# A minibinder for an Acetobacter­ium helix-turn-helix domain-containing protein

Target sequence: MYLEERLEAIERKQEEIISQNTVILTLLKQEREPNLTFLSTKDFAEKAAISYAVARRIIKNGVLPEPICLKVAGQDRIHWPKFCEWLAVPGNAKKLEKI

Starting binder: MFSRFFKRFRRRFRRRSGSASRFKKLLKELKKKKGKEKVAPQALAVAQEEVRAIFADDSPEDARARRFFIDMVESLASNGNGEPLIAFLLNILS

Co-folded model of the target and the binder:
Amino acid sequence: MYLEERLEAIERKQEEIISQNTVILTLLKQEREPNLTFLSTKDFAEKAAISYAVARRIIKNGVLPEPICLKVAGQDRIHWPKFCEWLAVPGNAKKLEKI
Amino acid sequence: MFSRFFKRFRRRFRRRSGSASRFKKLLKELKKKKGKEKVAPQALAVAQEEVRAIFADDSPEDARARRFFIDMVESLASNGNGEPLIAFLLNILS
Repeated sequence: MYLEERLEAIERKQEEIISQNTVILTLLKQEREPNLTFLSTKDFAEKAAISYAVARRIIKNGVLPEPICLKVAGQDRIHWPKFCEWLAVPGNAKKLEKI
Repeated sequence: MFSRFFKRFRRRFRRRSGSASRFKKLLKELKKKKGKEKVAPQALAVAQEEVRAIFADDSPEDARARRFFIDMVESLASNGNGEPLIAFLLNILS
């Protein structure tokens, strides 16, 4: 089953768009690879090389600030580039260890 | 999990002759432009090549770390400037 080139079928939820205008612009600019900016919990776990359970725990505990983790149409989304930027700051990786 | 990835990266990085020199050179180049310019494709390639060399083993642990850091570095370098990659390099070199 290919996840790959559902390029990037942008899952659209009208109601959530109002608070997330930049999300739509980012998704429209995505390249063909799963370099989608906003990842589902499952895709985040896969790209971060962690289990789904760990990814859910990270999201649920609210350690990631809102620009990184937000809800789109009731589903959690992770902004991968902002997550990488946040994780690159010394000390932030350690915050995830305690969950 | 992520702390373990970074701990392993630093430990192996310190054991590899030449890796620190390449990252310091890359950092110097990025700081010269004050992080304002787009990261050159060659700079990204250097960073990813070092990741591959550091996590060269066929073990599942190395494969996981290699994939994670290659993707992370690509994302940091794909910004409109070099500031995120500078932060990563400073983190690793500390």

All structures and binding effects described here came from computation, not measurement.

## Around the target's Glu46 and Glu85

The first design combined Asp71Ser and Asn79Ser. The binder's Asp71, in helix 4, grazed the target's Lys47 and Trp80, while Asn79, in the following loop, hydrogen-bonded to the target's Glu85. The pair was predicted to be helpful, and this design became the incumbent. Ser71 kept the faint contacts, and Ser79 only brushed Glu85. The hydrogen bond thus seemed dispensable, but the contacts did not explain the gain, and neither replacement could be credited alone.

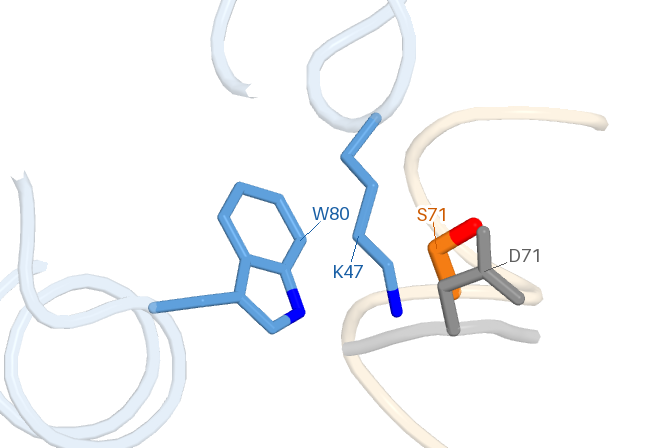
Asp71Ser near the target's Lys47 and Trp80, with the old side chain in gray, the new one in orange and target residues in blue. Dashes in these pictures mark polar contacts in a single prediction; a bond that most other predictions lack is treated as absent in the text.

Arg67His changed a helix 4 residue that rested against the target's Ala49. It was predicted to be harmless but no help, so Arg67 stayed. The histidine hydrogen-bonded to the backbone of the target's Glu46, apparently an even trade for the lost packing.

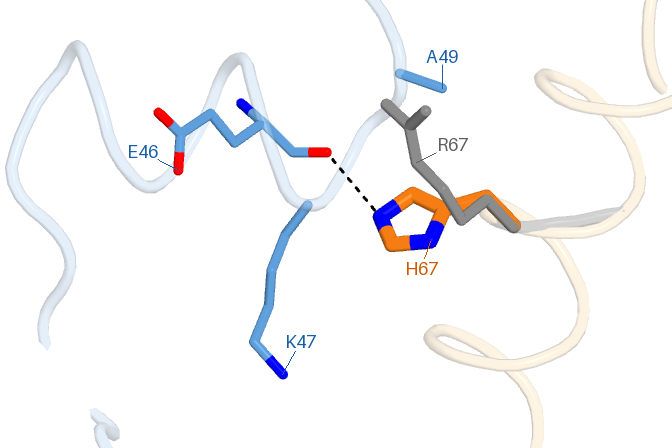
Arg67His beside the target's Glu46, Lys47 and Ala49, with the old binder superimposed on the new pose.

In helix 5, Pro84Arg replaced a proline lying against the target's Glu85. The modelled interaction got weaker, and the incumbent stood. Arginine kept the packing and added a salt bridge to Glu85. An exposed ion pair often gains little in water, and this one may not have made up for losing proline's rigidity.

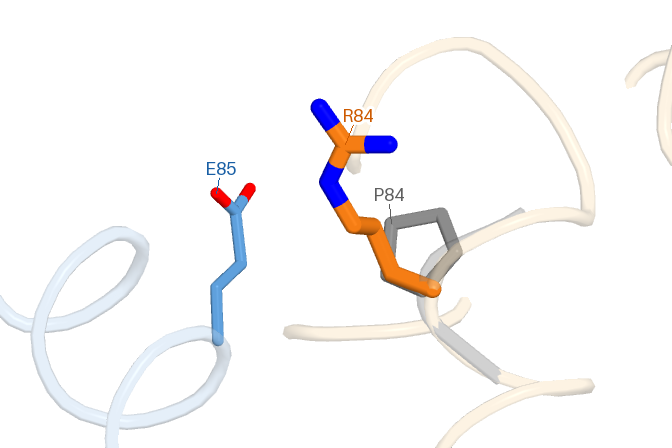
Pro84Arg next to the target's Glu85.

## The binder's N-terminal end and helix 3

Phe2, in helix 1, sat among the target's Ala48, Ile50, Phe83, Leu87 and Leu96. Phe2Ile was expected to enhance affinity and joined the incumbent. Isoleucine kept all those contacts except Ala48. Elsewhere, the binder's Phe5 gained packing on the target's Ala49 and Lys7 formed a salt bridge to the target's Glu97, while Ser3 left the target's Ala93. The smaller hydrophobic side chain probably let helix 1 settle differently while still filling the pocket.

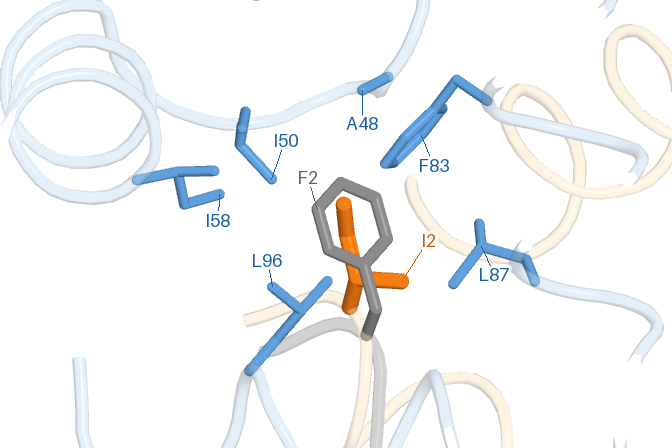
Phe2Ile among the target's Ala48, Ile50, Ile58, Phe83, Leu87 and Leu96, with the old binder overlaid on the new pose.

Leu44Ala and Arg52Leu came together in helix 3, where Leu44 skimmed the target's Thr26 and Gln30, and Arg52 lay near the like-charged target Lys29. This design was predicted to destabilize the complex and was dropped. Neither new residue held a lasting target contact. The binder's Phe88 gained packing on the target's Ala88, but Phe68, Pro84 and Asn91 lost their contacts with the target's Trp80, Glu85 and Ala88 backbone, respectively. One or both replacements may have disturbed the binder's helical arrangement, outweighing any relief of charge repulsion.

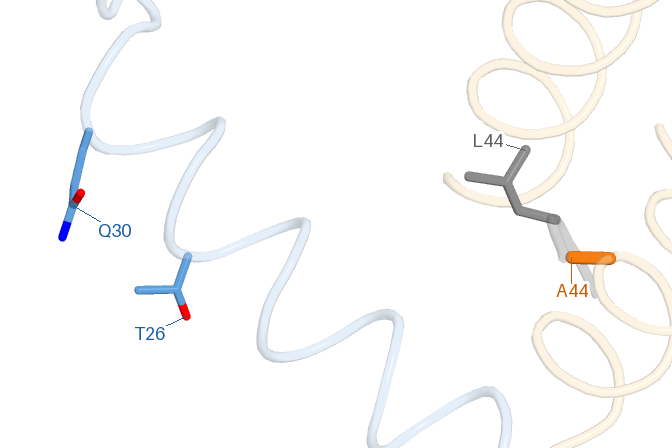
Leu44Ala near the target's Thr26 and Gln30.

Met1Tyr altered the binder's first residue, which had only slight contact with the target's Val54. The prediction was that it would be harmful, and it was not kept. Tyrosine did pack against Val54, so the contacts alone did not account for the loss; a bulky ring may have been awkward to accommodate here.

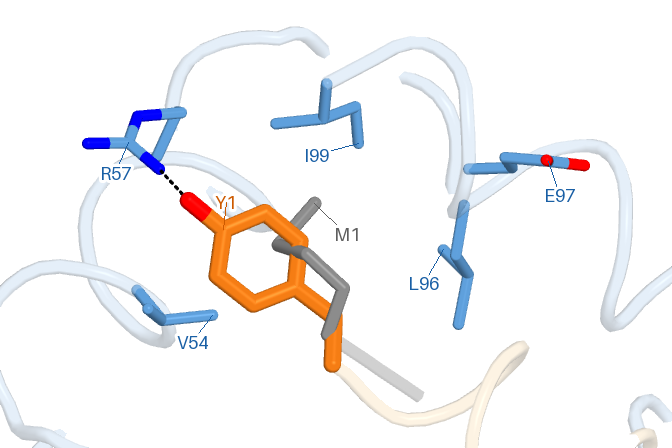
Met1Tyr with the target's Val54, Arg57, Leu96, Glu97 and Ile99.

## Helices 4 and 5

Phe68Val replaced a helix 4 ring nestled against the target's Ala48, Trp80 and Leu87. The modelled interaction got much weaker, leaving the incumbent in place. Valine touched the target's Ala48 and Ala49 but no longer Trp80 or Leu87. The binder shifted, separating Ile2 from the target's Ile50 and breaking the Lys7 salt bridge. The broad ring had likely anchored the pose.

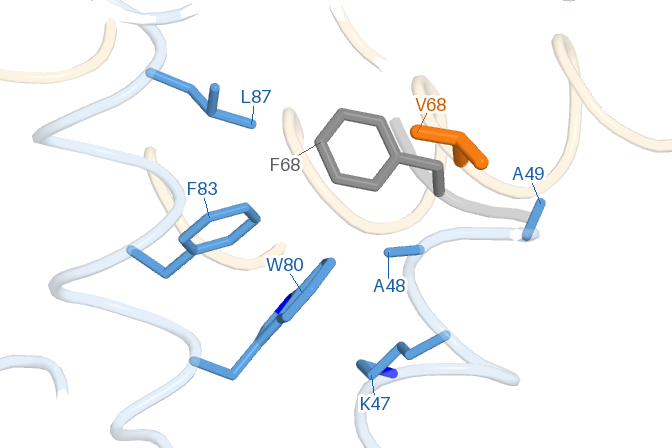
Phe68Val amid the target's Lys47, Ala48, Ala49, Trp80, Phe83 and Leu87.

The binder's Ala87, in helix 5, just reached the target's Ala88. Ala87Val was expected to leave affinity about unchanged and was not adopted. Valine packed on the target's Ala88 and Val89, and the binder's Leu76 and Phe88 also met that alanine. Extra contact at this edge seemed to add little.

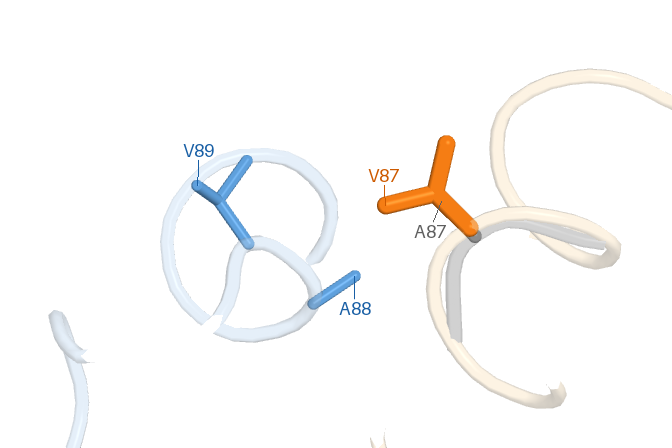
Ala87Val facing the target's Ala88 and Val89.

Ser75Val changed a helix 4 serine that lay against the target's Cys84. It was predicted to destabilize the complex severely, so serine was retained. Valine touched the target's Pro81 as well as Cys84. The added contact may really have been crowding, with too little room between the helices for a larger side chain.

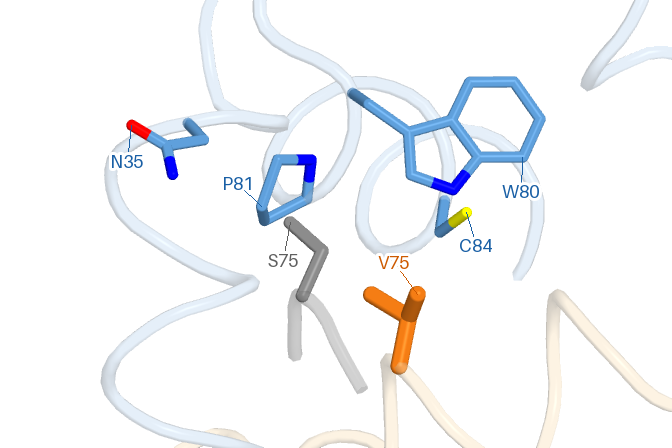
Ser75Val near the target's Asn35, Trp80, Pro81 and Cys84.

## Along helices 1 and 4

One design paired Met1Ser with Phe5Ser. Met1 grazed the target's Val54, and Phe5, in helix 1, covered the target's Ala49. Together they were predicted to be harmless, without benefit, and the incumbent was unchanged. Neither serine made a persistent target contact. Either both replacements mattered little, or their effects cancelled.

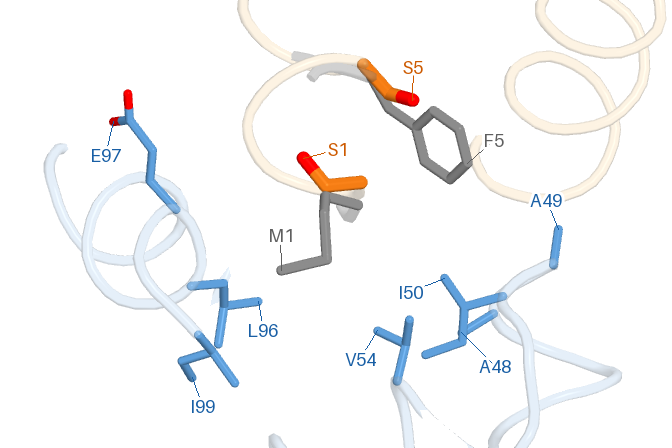
Met1Ser and Phe5Ser with the target's Ala48, Ala49, Ile50, Val54, Leu96, Glu97 and Ile99.

Arg64, in helix 4, also leaned on the target's Ala49. Arg64Val was expected to reduce affinity sharply and was set aside. No reliable bound arrangement emerged, so new contacts could not be read. Valine may have lacked the reach of arginine's long side chain, and it is also less suited to a helix.

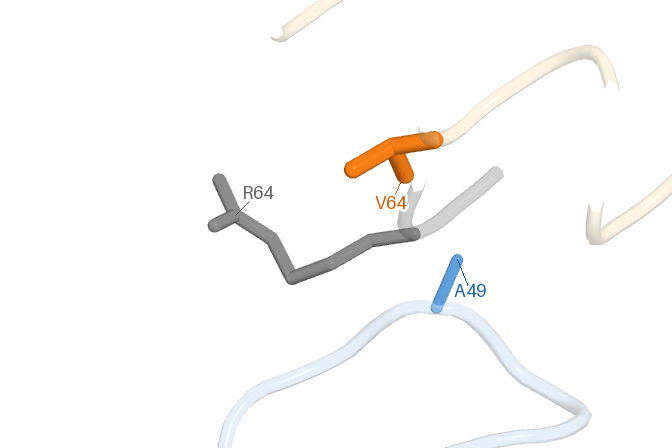
Arg64Val beside the target's Ala49.

Ser75Met returned to the serine facing the target's Cys84. The modelled interaction became far weaker, and Ser75 again stayed. The binder could not be placed with confidence. Since flexible methionine fared badly just as branched valine had, size was the likeliest problem.

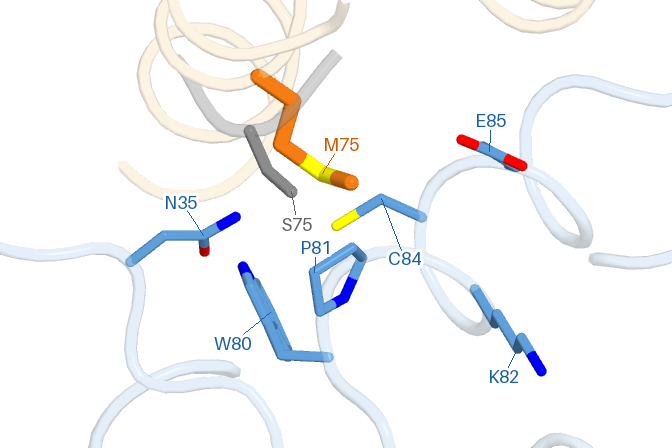
Ser75Met, superimposed on the earlier design's pose, near the target's Asn35, Trp80, Pro81, Lys82, Cys84 and Glu85.

Phe68Met revisited the ring that contacted the target's Ala48, Trp80 and Leu87. This replacement was predicted to be very harmful and was discarded. Its position on the target was uncertain. Together with the valine result, this suggested that hydrophobicity alone was insufficient and that the site needed phenylalanine's flat, rigid bulk.

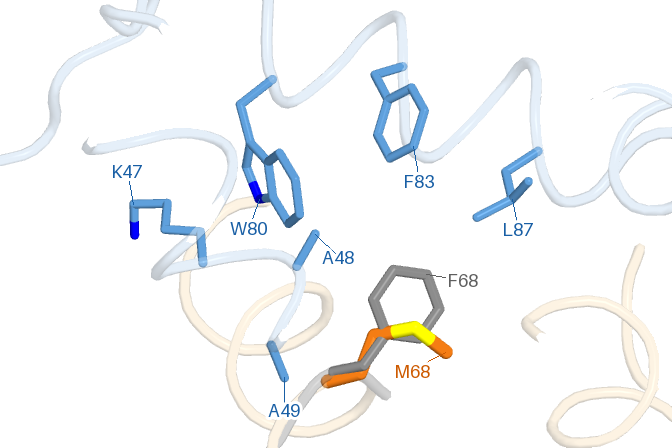
Phe68Met among the target's Lys47, Ala48, Ala49, Trp80, Phe83 and Leu87.

In helix 1, Phe6Arg replaced a ring pressed against the target's Leu87 and Ala93. A large drop in affinity was expected, so the incumbent kept Phe6. The prediction gave no dependable pose, plausibly because a charged group had replaced nonpolar packing on a hydrophobic patch.

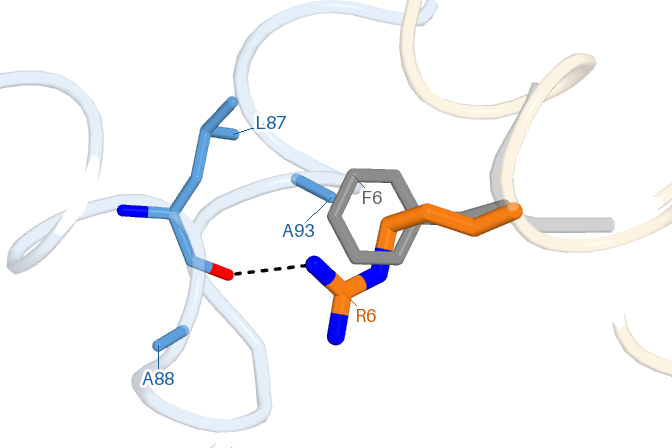
Phe6Arg by the target's Leu87, Ala88 and Ala93.

Glu74Trp removed a helix 4 negative charge that lay close to the target's Glu33. The modelled interaction was about as strong as before, and the replacement was not carried forward. Tryptophan found no consistent partner on the target, and the repulsion it removed had probably been minor.

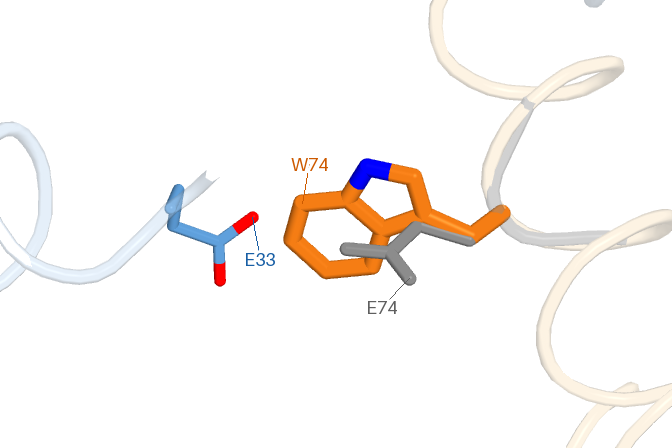
Glu74Trp near the target's Glu33.

Met1Ser was then tried alone, replacing the methionine that brushed the target's Val54. It was predicted to stabilize the complex, and this design became the incumbent. Serine had no regular target contact, so the contacts did not explain the gain. Alongside the tyrosine result, it suggested that a small polar residue suited this terminus better than a bulky one. It also implied that Phe5Ser had cancelled a benefit in the earlier pair.

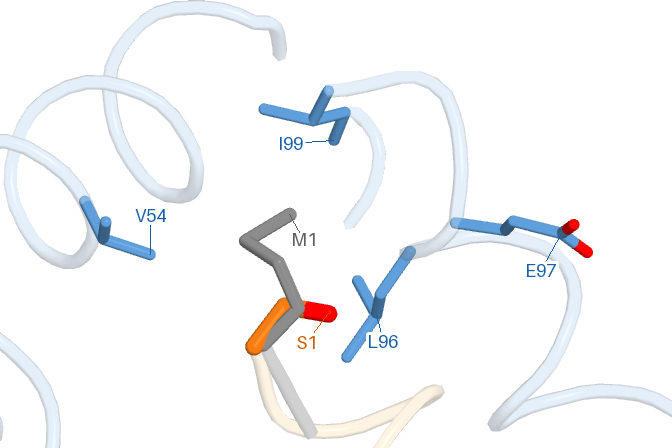
Met1Ser with the target's Val54, Leu96, Glu97 and Ile99.

## What the target wants from a binder

The best design carried Met1Ser, Phe2Ile, Asp71Ser and Asn79Ser. Its interface was confidently predicted, and its modelled interaction was much stronger than that of the starting binder.

Best design: SISRFFKRFRRRFRRRSGSASRFKKLLKELKKKKGKEKVAPQALAVAQEEVRAIFADDSPEDARARRFFISMVESLASSGNGEPLIAFLLNILS

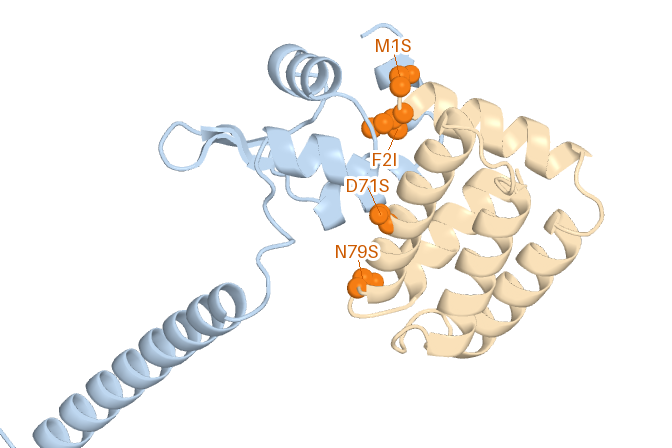
The whole final complex, with the target in pale blue, the binder in pale orange and side chains that differ from the start as orange spheres.

The predictions favored hydrophobic coverage of the surface around the target's Leu87, which the binder's Ile2, Phe6, Phe68 and Met72 all touched. Isoleucine was preferred to phenylalanine at binder position 2, while phenylalanine was favored at 6, at 68 and probably at 5. Arg64's long side chain was favored against the target's Ala49, and a small serine at 75 against the target's Cys84. Small serine also suited position 1, and serines at 71 and 79 were favored as a pair.

Around this core, the binder's Leu76 and Pro84 lay against the target's Glu85, and Arg67 and Asn91 hydrogen-bonded to the target backbone at Glu46 and Ala88. Met72, Leu76 and Asn91 were never varied, so their requirements remained untested.

The predictions argued against bulk at binder positions 1 and 75, arginine at 6 or 84, valine at 64, smaller nonaromatic residues at 68, and the paired helix 3 replacements. An added contact or a removed charge repulsion was not, by itself, enough to improve predicted affinity.